Client: How does a small protein grip a surface where greasy side chains sit right beside acids and amides? Covering the first is favorable, but covering the others strips away their water. My target is a 5'-nucleotidase C-terminal domain-containing protein from Pseudomonadota.

Its sequence is: MSEVIGQSESLLYRRGNFNGTWDDLICQALIEEREADISMSPGVRWGPSILPGQDITREDIWNVTSMSYGKVYRTEMTGEFIHIILEDVADNLFNPDPYYQQGGDMVRIGGMGYRIDINKPQGERITELTLLKTGEKIDPSKTYVVAGWASVNEGTEGPQVWDLVENYIRRNGIVKVNPNNSVQVIGA

My starting 63-residue minibinder is: SSFFLANLTKDEILFLFDFLMSQKLLPSRDFLKAVDEYGKKGNEEFVREVYKKYDEFRDELRQ

Backbone model:
């Protein structure tokens, strides 16, 4: 667990409501290692921060991926279904009725951007969904390859996310993840 | 907003439900409405299974 597997040139952290550079690293690893268009990662705030120039260890990977279900899924989703996922999570976080508001952070997403207005009604918060690799708007009727992890489905077949992220870091040696501007938040 | 969810497939319903459970979140009212609409298309047994899992998960979260 203490084995050094690479180094970060940039600050890695998980303290944002919508993203963090650790999350962006995991999301990019999912895209590249699973050959996906889009990635999804749970919105959580735990794990060590890694300072610029600091080594990354296997223990660091374990700490940032410490959830009960580590298997990576790879599936096709329509643009409409991707939008539905984002809106449903957002409503659980930003519903103005405190009885229905469940707290937590927004699901992390890679390979795409969107605009979110947290003060809009349910189903109307998220707009301008854009696939980053092409710059094109996400088409509701078109399918996209999505990779993610933490599925509770026992039948999920895929690598463990901590192995996938380790492989990505080892392949790159030194990683650099700039702050993510692909999610535009209004009303926060 | 209920029209946003109206045409979910069986696999999409299952995926979204499992995804929300992975986040420790209950499905939204609009998701449950979409499940009900799916049931009206002759899929009542599947809908009963979804609601059984929903009730079990809700009880686990509320303990």
């Amino acid at each position: 667990m203490s084995e050094v597997i690479g180094q970060s040139e940039s600050l890695l952290y998980r303290r944002g409501n919508f993203n963090g550079t650790w999350d962006d690293l995991i999301c990019q690893a999912l895209i590249e290692e699973r050959e996906a268009d889009i990635s999804m990662s749970p919105g959580v705030r735990w794990g060590p921060s890694i300072l610029p120039g600091q080594d990354i260890t296997r223990e660091d990977i374990w700490n940032v991926t410490s959830m009960s279900y580590g298997k990576v899924y790879r599936t096709e989703m329509t643009g409409e279904f991707i939008h539905i996922i984002l809106e449903d999570v957002a409503d659980n976080l930003f519903n103005p009725d405190p009885y229905y508001q469940q707290g937590g952070d927004m699901v992390r997403i890679g390979g795409m951007g969107y605009r979110i207005d947290i003060n809009k009604p349910q189903g109307e918060r998220i707009t301008e969904l854009t696939l980053l690799k092409t710059g094109e708007k996400i088409d509701p009727s078109k399918t996209y390859v999505v990779a993610g992890w933490a599925s509770v489905n026992e039948g999920t077949e895929g690598p463990q996310v901590w192995d996938l992220v380790e492989n990505y870091i080892r392949r790159n040696g030194i990683v650099k993840v700039n702050p993510n501007n692909s999610v535009q938040v209004i009303g926060a | 907003s209920s029209f946003f969810l109206a045409n979910l497939t069986k696999d999409e319903i299952l995926f979204l439900f499992d995804f929300l459970m992975s986040q420790k979140l209950l499905p939204s009212r609009d998701f449950l409405k979409a499940v009900d609409e799916y049931g009206k298309k002759g899929n009542e047994e599947f809908v009963r299974e979804v609601y059984k899992k929903y009730d079990e998960f809700r009880d686990e979260l509320r303990q």

Consultant: Every structure and binding outcome here is computed from modelled interfaces, not measured. The starting design, our current lead, has no reliably predicted position on the target.

Client: Tell me whether the binder mutations F19→Y and L25→R together affect binding.

Consultant: They seem to: predicted binding weakens. Position 19 in the first helix gains a hydroxyl, and loop position 25 trades a hydrophobic side chain for a positive charge. Neither design docks convincingly, so contacts cannot explain the loss.

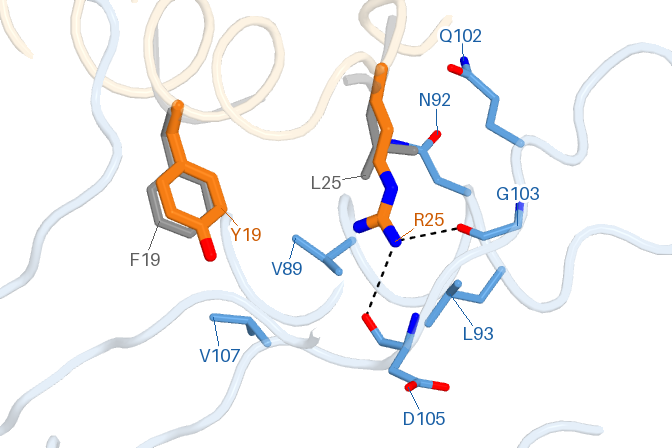
F19→Y and L25→R, with old side chains gray, new ones orange, and target residues including V89, Q102 and V107 blue. Each close-up shows one of several predicted models, with close polar atoms joined by dashes; the description keeps to bonds found in a majority of the models.

Client: In which direction does E12→L shift affinity?

Consultant: Downward; predicted affinity drops. Leucine removes a negative charge from the first helix and adds greasy surface, but the binder's placement remains uncertain.

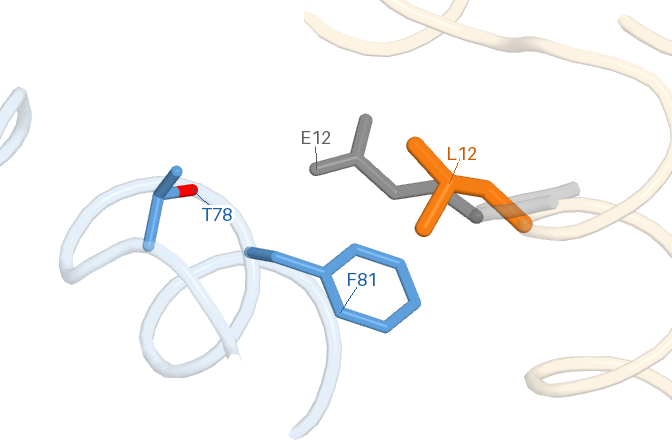
E12→L with target T78 and F81.

Client: Compare the S28→Y variant with the current lead: which binds more tightly?

Consultant: Neither; they look equivalent in the predictions. A small loop residue becomes a large aromatic one, keeping a hydroxyl, without settling the binder into place. The mutation is not kept.

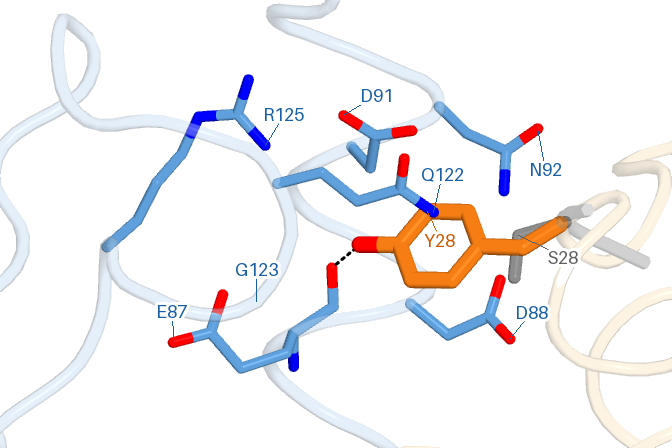
S28→Y with target D88, D91 and Q122.

Client: Is it true that F4→Y with L16→I would leave binding unaffected?

Consultant: Yes, predicted binding is essentially unaffected, so the lead stays. Both changes are conservative: a hydroxyl on a ring in the opening loop, and a shifted branch in a first-helix side chain.

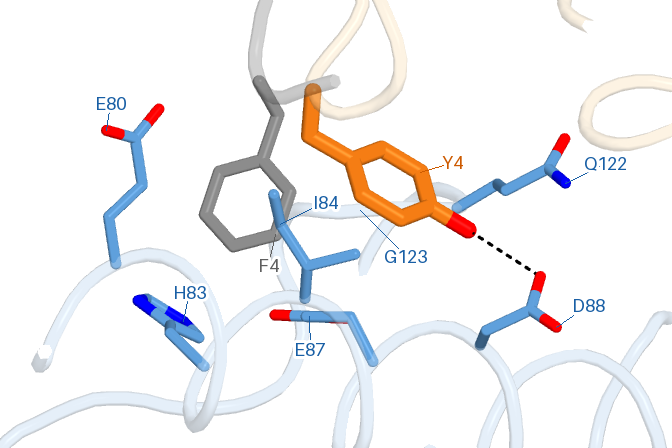
F4→Y with target I84, E87 and D88.

Client: Briefly, what is the expected effect of S1→Y with E12→L?

Consultant: It is expected to diminish binding. E12→L is also unfavorable alone, and an aromatic ring at the binder's amino terminus fails to rescue it. There are no dependable contacts to interpret.

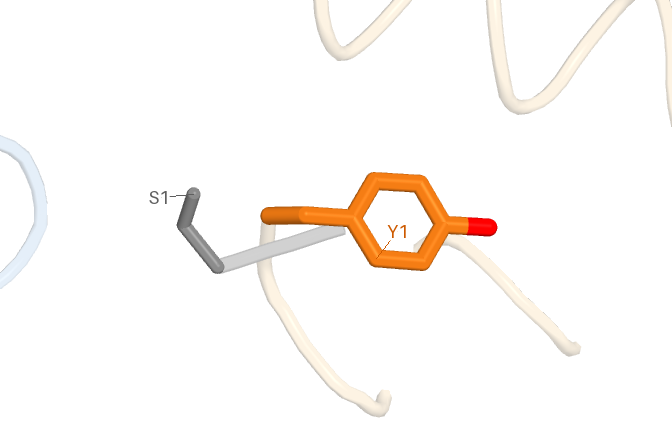
S1→Y, with the old binder laid onto the new pose and no target residue close enough to draw.

Client: Does F19→Y with L26→M make the binder stickier?

Consultant: No, it is predicted to be less sticky. This time the tyrosine accompanies a more flexible loop side chain. Both variants containing Y19 lose ground, which casts suspicion on it, though neither isolates it.

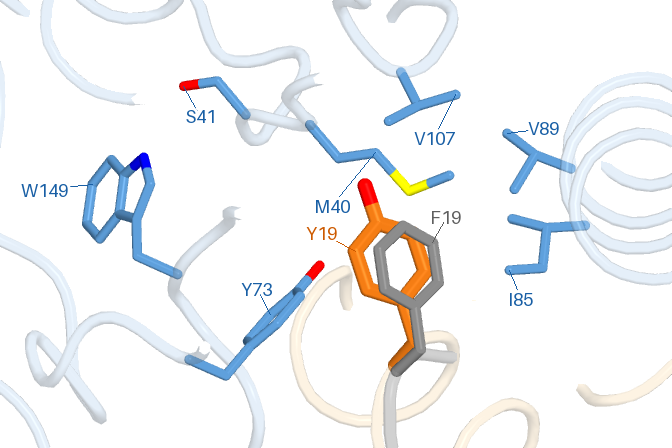
F19→Y with target M40, Y73, I85 and W149.

Client: Tell me whether E12→S affects binding.

Consultant: It seems to: modelled binding weakens. Serine is short, uncharged and less suited to a helix than glutamate, but without a trustworthy complex I cannot say which property matters.

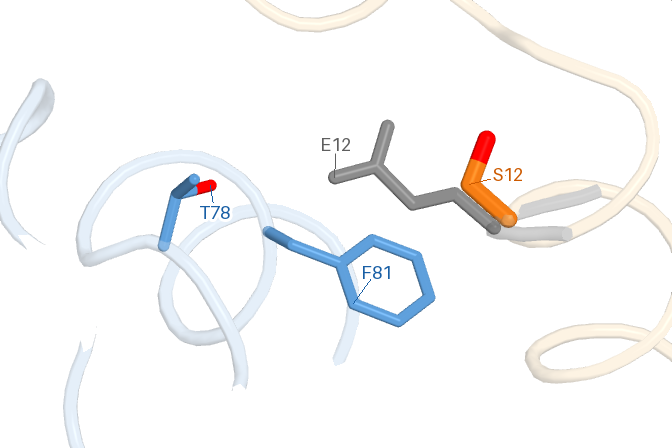
E12→S with target T78 and F81.

Client: Which way does F19→D with L26→T move affinity?

Consultant: Downward, the predictions say. Hydrophobic residues in the helix and loop give way to an acid and a small polar side chain. Losing nonpolar surface might hurt either folding or docking.

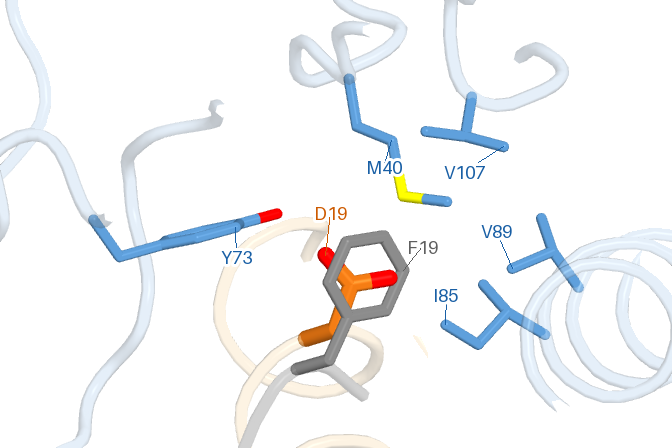
F19→D with target I85, V89 and V107.

Client: Which binds more tightly, the E12→I variant or the current lead?

Consultant: The lead is predicted to. Isoleucine branches close to the backbone, which helices tend to dislike, yet helix-friendly leucine also loses here, so branching cannot be the whole story.

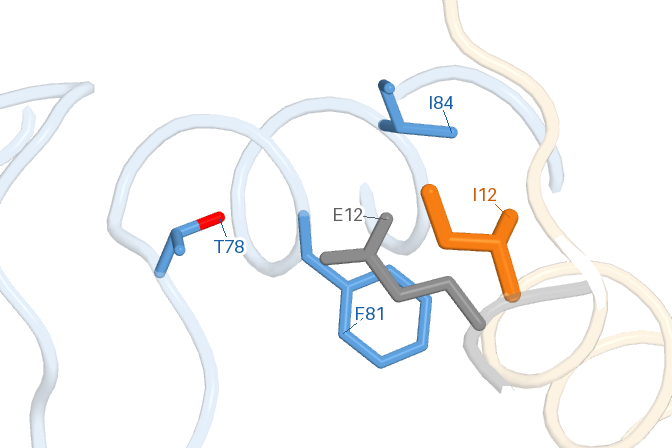
E12→I with target T78, F81 and I84.

Client: Would E12→V leave binding unaffected?

Consultant: No, computed binding drops. Leucine, serine, isoleucine and valine all fall short at this helix position, suggesting that glutamate's charge or reach is useful. None of these models offers a reliable contact to confirm that.

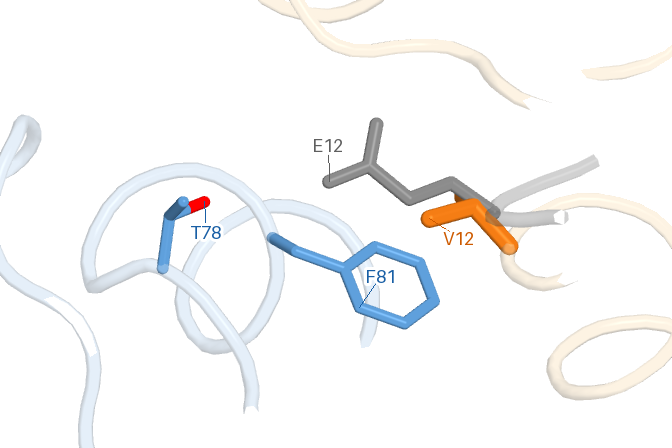
E12→V with target T78 and F81.

Client: What should I expect from F19→R with P27→Y?

Consultant: They are expected to diminish binding. The helix gains a long, positive side chain while the loop loses a rigid proline. Either could be costly, and the docking stays unresolved.

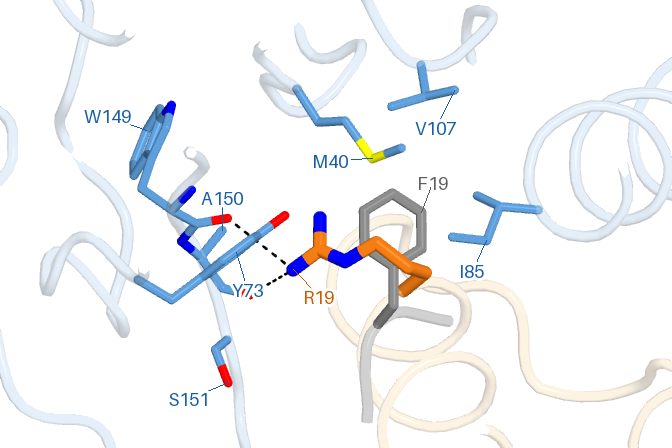
F19→R with target Y73, W149 and S151.

Client: Does L5→I make the binder stickier?

Consultant: No, about equally sticky as modelled. This swap in the opening loop preserves size and hydrophobicity, and yields no clear placement. The starting design remains the lead.

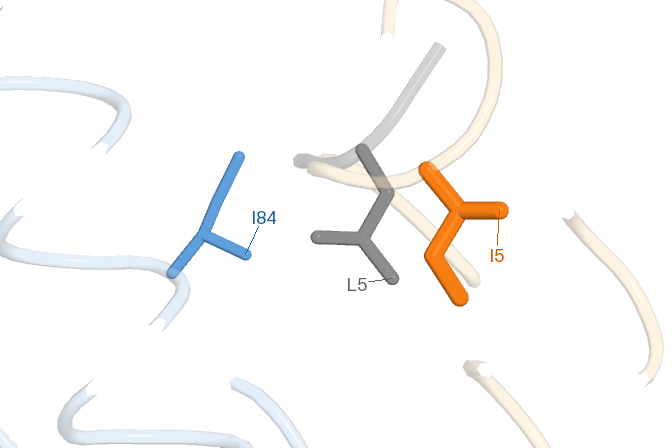
L5→I with target I84.

Client: Tell me whether F19→L with L20→N affects binding.

Consultant: It seems to: predicted binding improves greatly, and this variant becomes the current lead. The binder now has a credible position on the target. In its first helix, L19 lightly brushes target I85, V89 and V107, while N20 hydrogen-bonds to target D88 and N92.

Leucine may fit that greasy patch more easily than a bulky ring. Asparagine's amide can both donate and accept hydrogen bonds, offering the polar residues next door what the old leucine cannot. Since the mutations arrive together, neither gets sole credit.

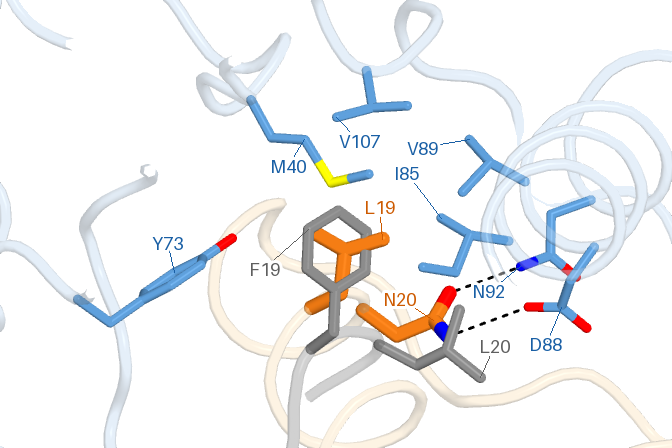
F19→L and L20→N with target I85, D88, V89, N92 and V107.

Client: In which direction does F4→Y with R29→Q shift affinity?

Consultant: Upward; predicted affinity rises, and both are carried forward. In the opening loop, F4 rests against target I84, E87 and G123. Y4 lies against E87, D88, Q122 and G123, and hydrogen-bonds to D88, a natural partner for a hydroxyl. In the second helix, R29 packs against and hydrogen-bonds to target Y100, whereas Q29 only grazes it.

Elsewhere, binder Q23 gains a hydrogen bond to the target's D105 backbone, binder S28 loses its bond to D88, and binder D30 comes near the like-charged target D91. The gains presumably outweigh the costs, but the mutations' shares cannot be separated.

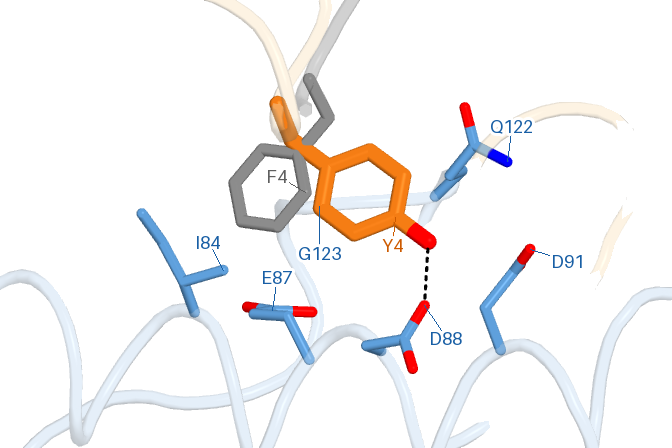
F4→Y with target E87, D88, Q122 and G123.

Client: Compare K24→G with the current lead: which binds more tightly?

Consultant: Neither; their predicted binding looks equivalent. This loop lysine only skims target M67, and glycine makes no lasting contact, so the side chain probably contributes little. The lead keeps K24.

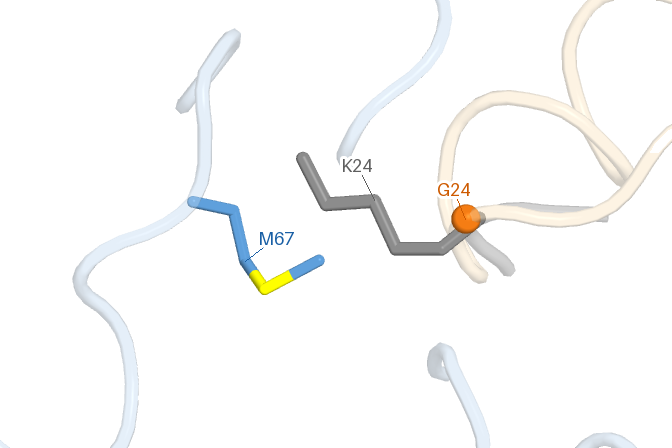
K24→G with target M67.

Client: Is it true that L5→M would leave binding unaffected?

Consultant: No, binding is predicted to rise, making this the current lead. From the opening loop, L5 scarcely reaches target I84 and D88, while M5 settles against both. Methionine's longer, flexible chain plausibly closes the gap.

Binder L19 also now packs against target I85, and binder S28 hydrogen-bonds to D88 through both side chain and backbone. Binder Y4 gives up its packing with E87 and D88 and its hydrogen bond to D88, so that bond appears dispensable.

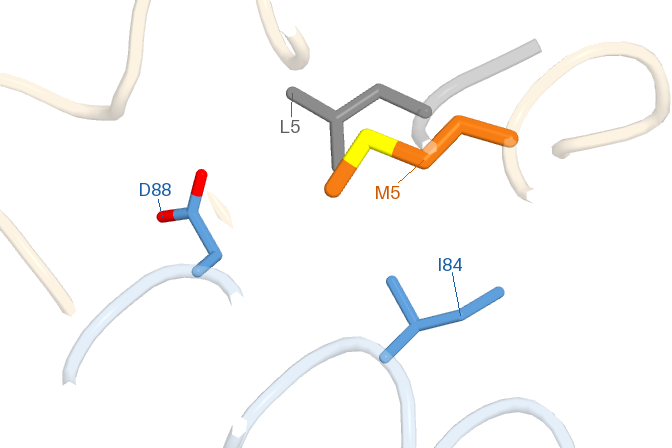
L5→M with target I84 and D88.

Client: In short, what is the expected effect of L8→S with L16→F?

Consultant: It is expected to diminish binding severely, so the lead stands. Loop residue L8 covers target F81 and I84, and first-helix L16 sits against I85 and D88. With both replaced, the binder no longer docks convincingly. Serine may leave greasy surface uncovered, phenylalanine may crowd the target helix, or both.

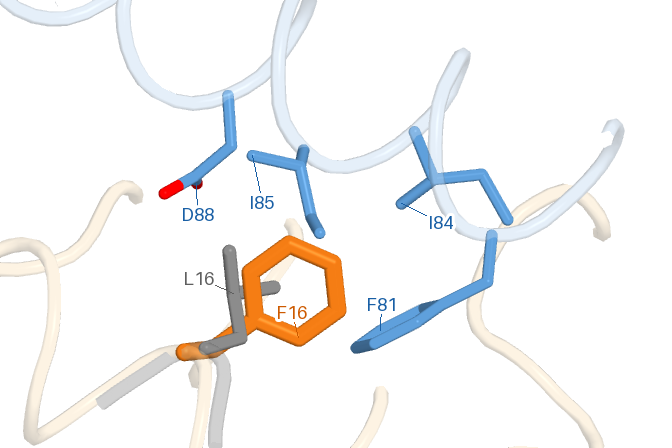
L16→F with target F81, I84, I85 and D88.

Client: Which design comes out best overall?

Consultant: The one carrying F4→Y, L5→M, F19→L, L20→N and R29→Q. Its interface is confidently modelled, and its predicted binding is far better than the starting design's.

Its sequence is: SSFYMANLTKDEILFLFDLNMSQKLLPSQDFLKAVDEYGKKGNEEFVREVYKKYDEFRDELRQ

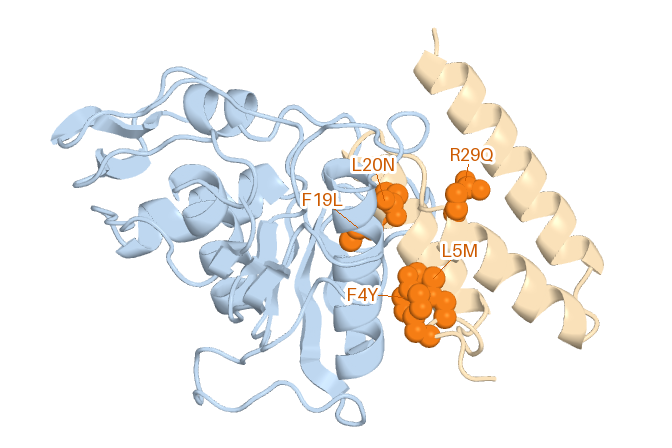
The whole final complex, with the target pale blue, the binder pale orange and side chains that differ from the start as orange spheres.

Client: So what does this target want from a binder?

Consultant: The predictions favor hydrophobic cover over target F81, I84 and I85, supplied by binder M5, L8, F15, L16 and L19. F15 provides an aromatic ring that also meets target Y73 and M77; the others are nonaromatic, with reach apparently useful at position 5.

Beside that patch, they favor hydrogen-bonding partners. Binder N20 pairs with target D88 and N92, and binder S28 with D88 and Q122. Binder Q23 reaches the backbone of target G43 and D105, while binder D18 engages the target loop from S151 to N153. The roles of F15, D18 and Q23 rest on modelled contacts alone, since no variant changes them.

The predictions also favor keeping glutamate at 12, even though it lies against target F81: a greasy neighbor does not always call for a greasy replacement. On the less direct evidence of paired mutations, they argue against tyrosine or a charged residue at 19, and against combining a small polar residue at 8 with a bulky ring at 16.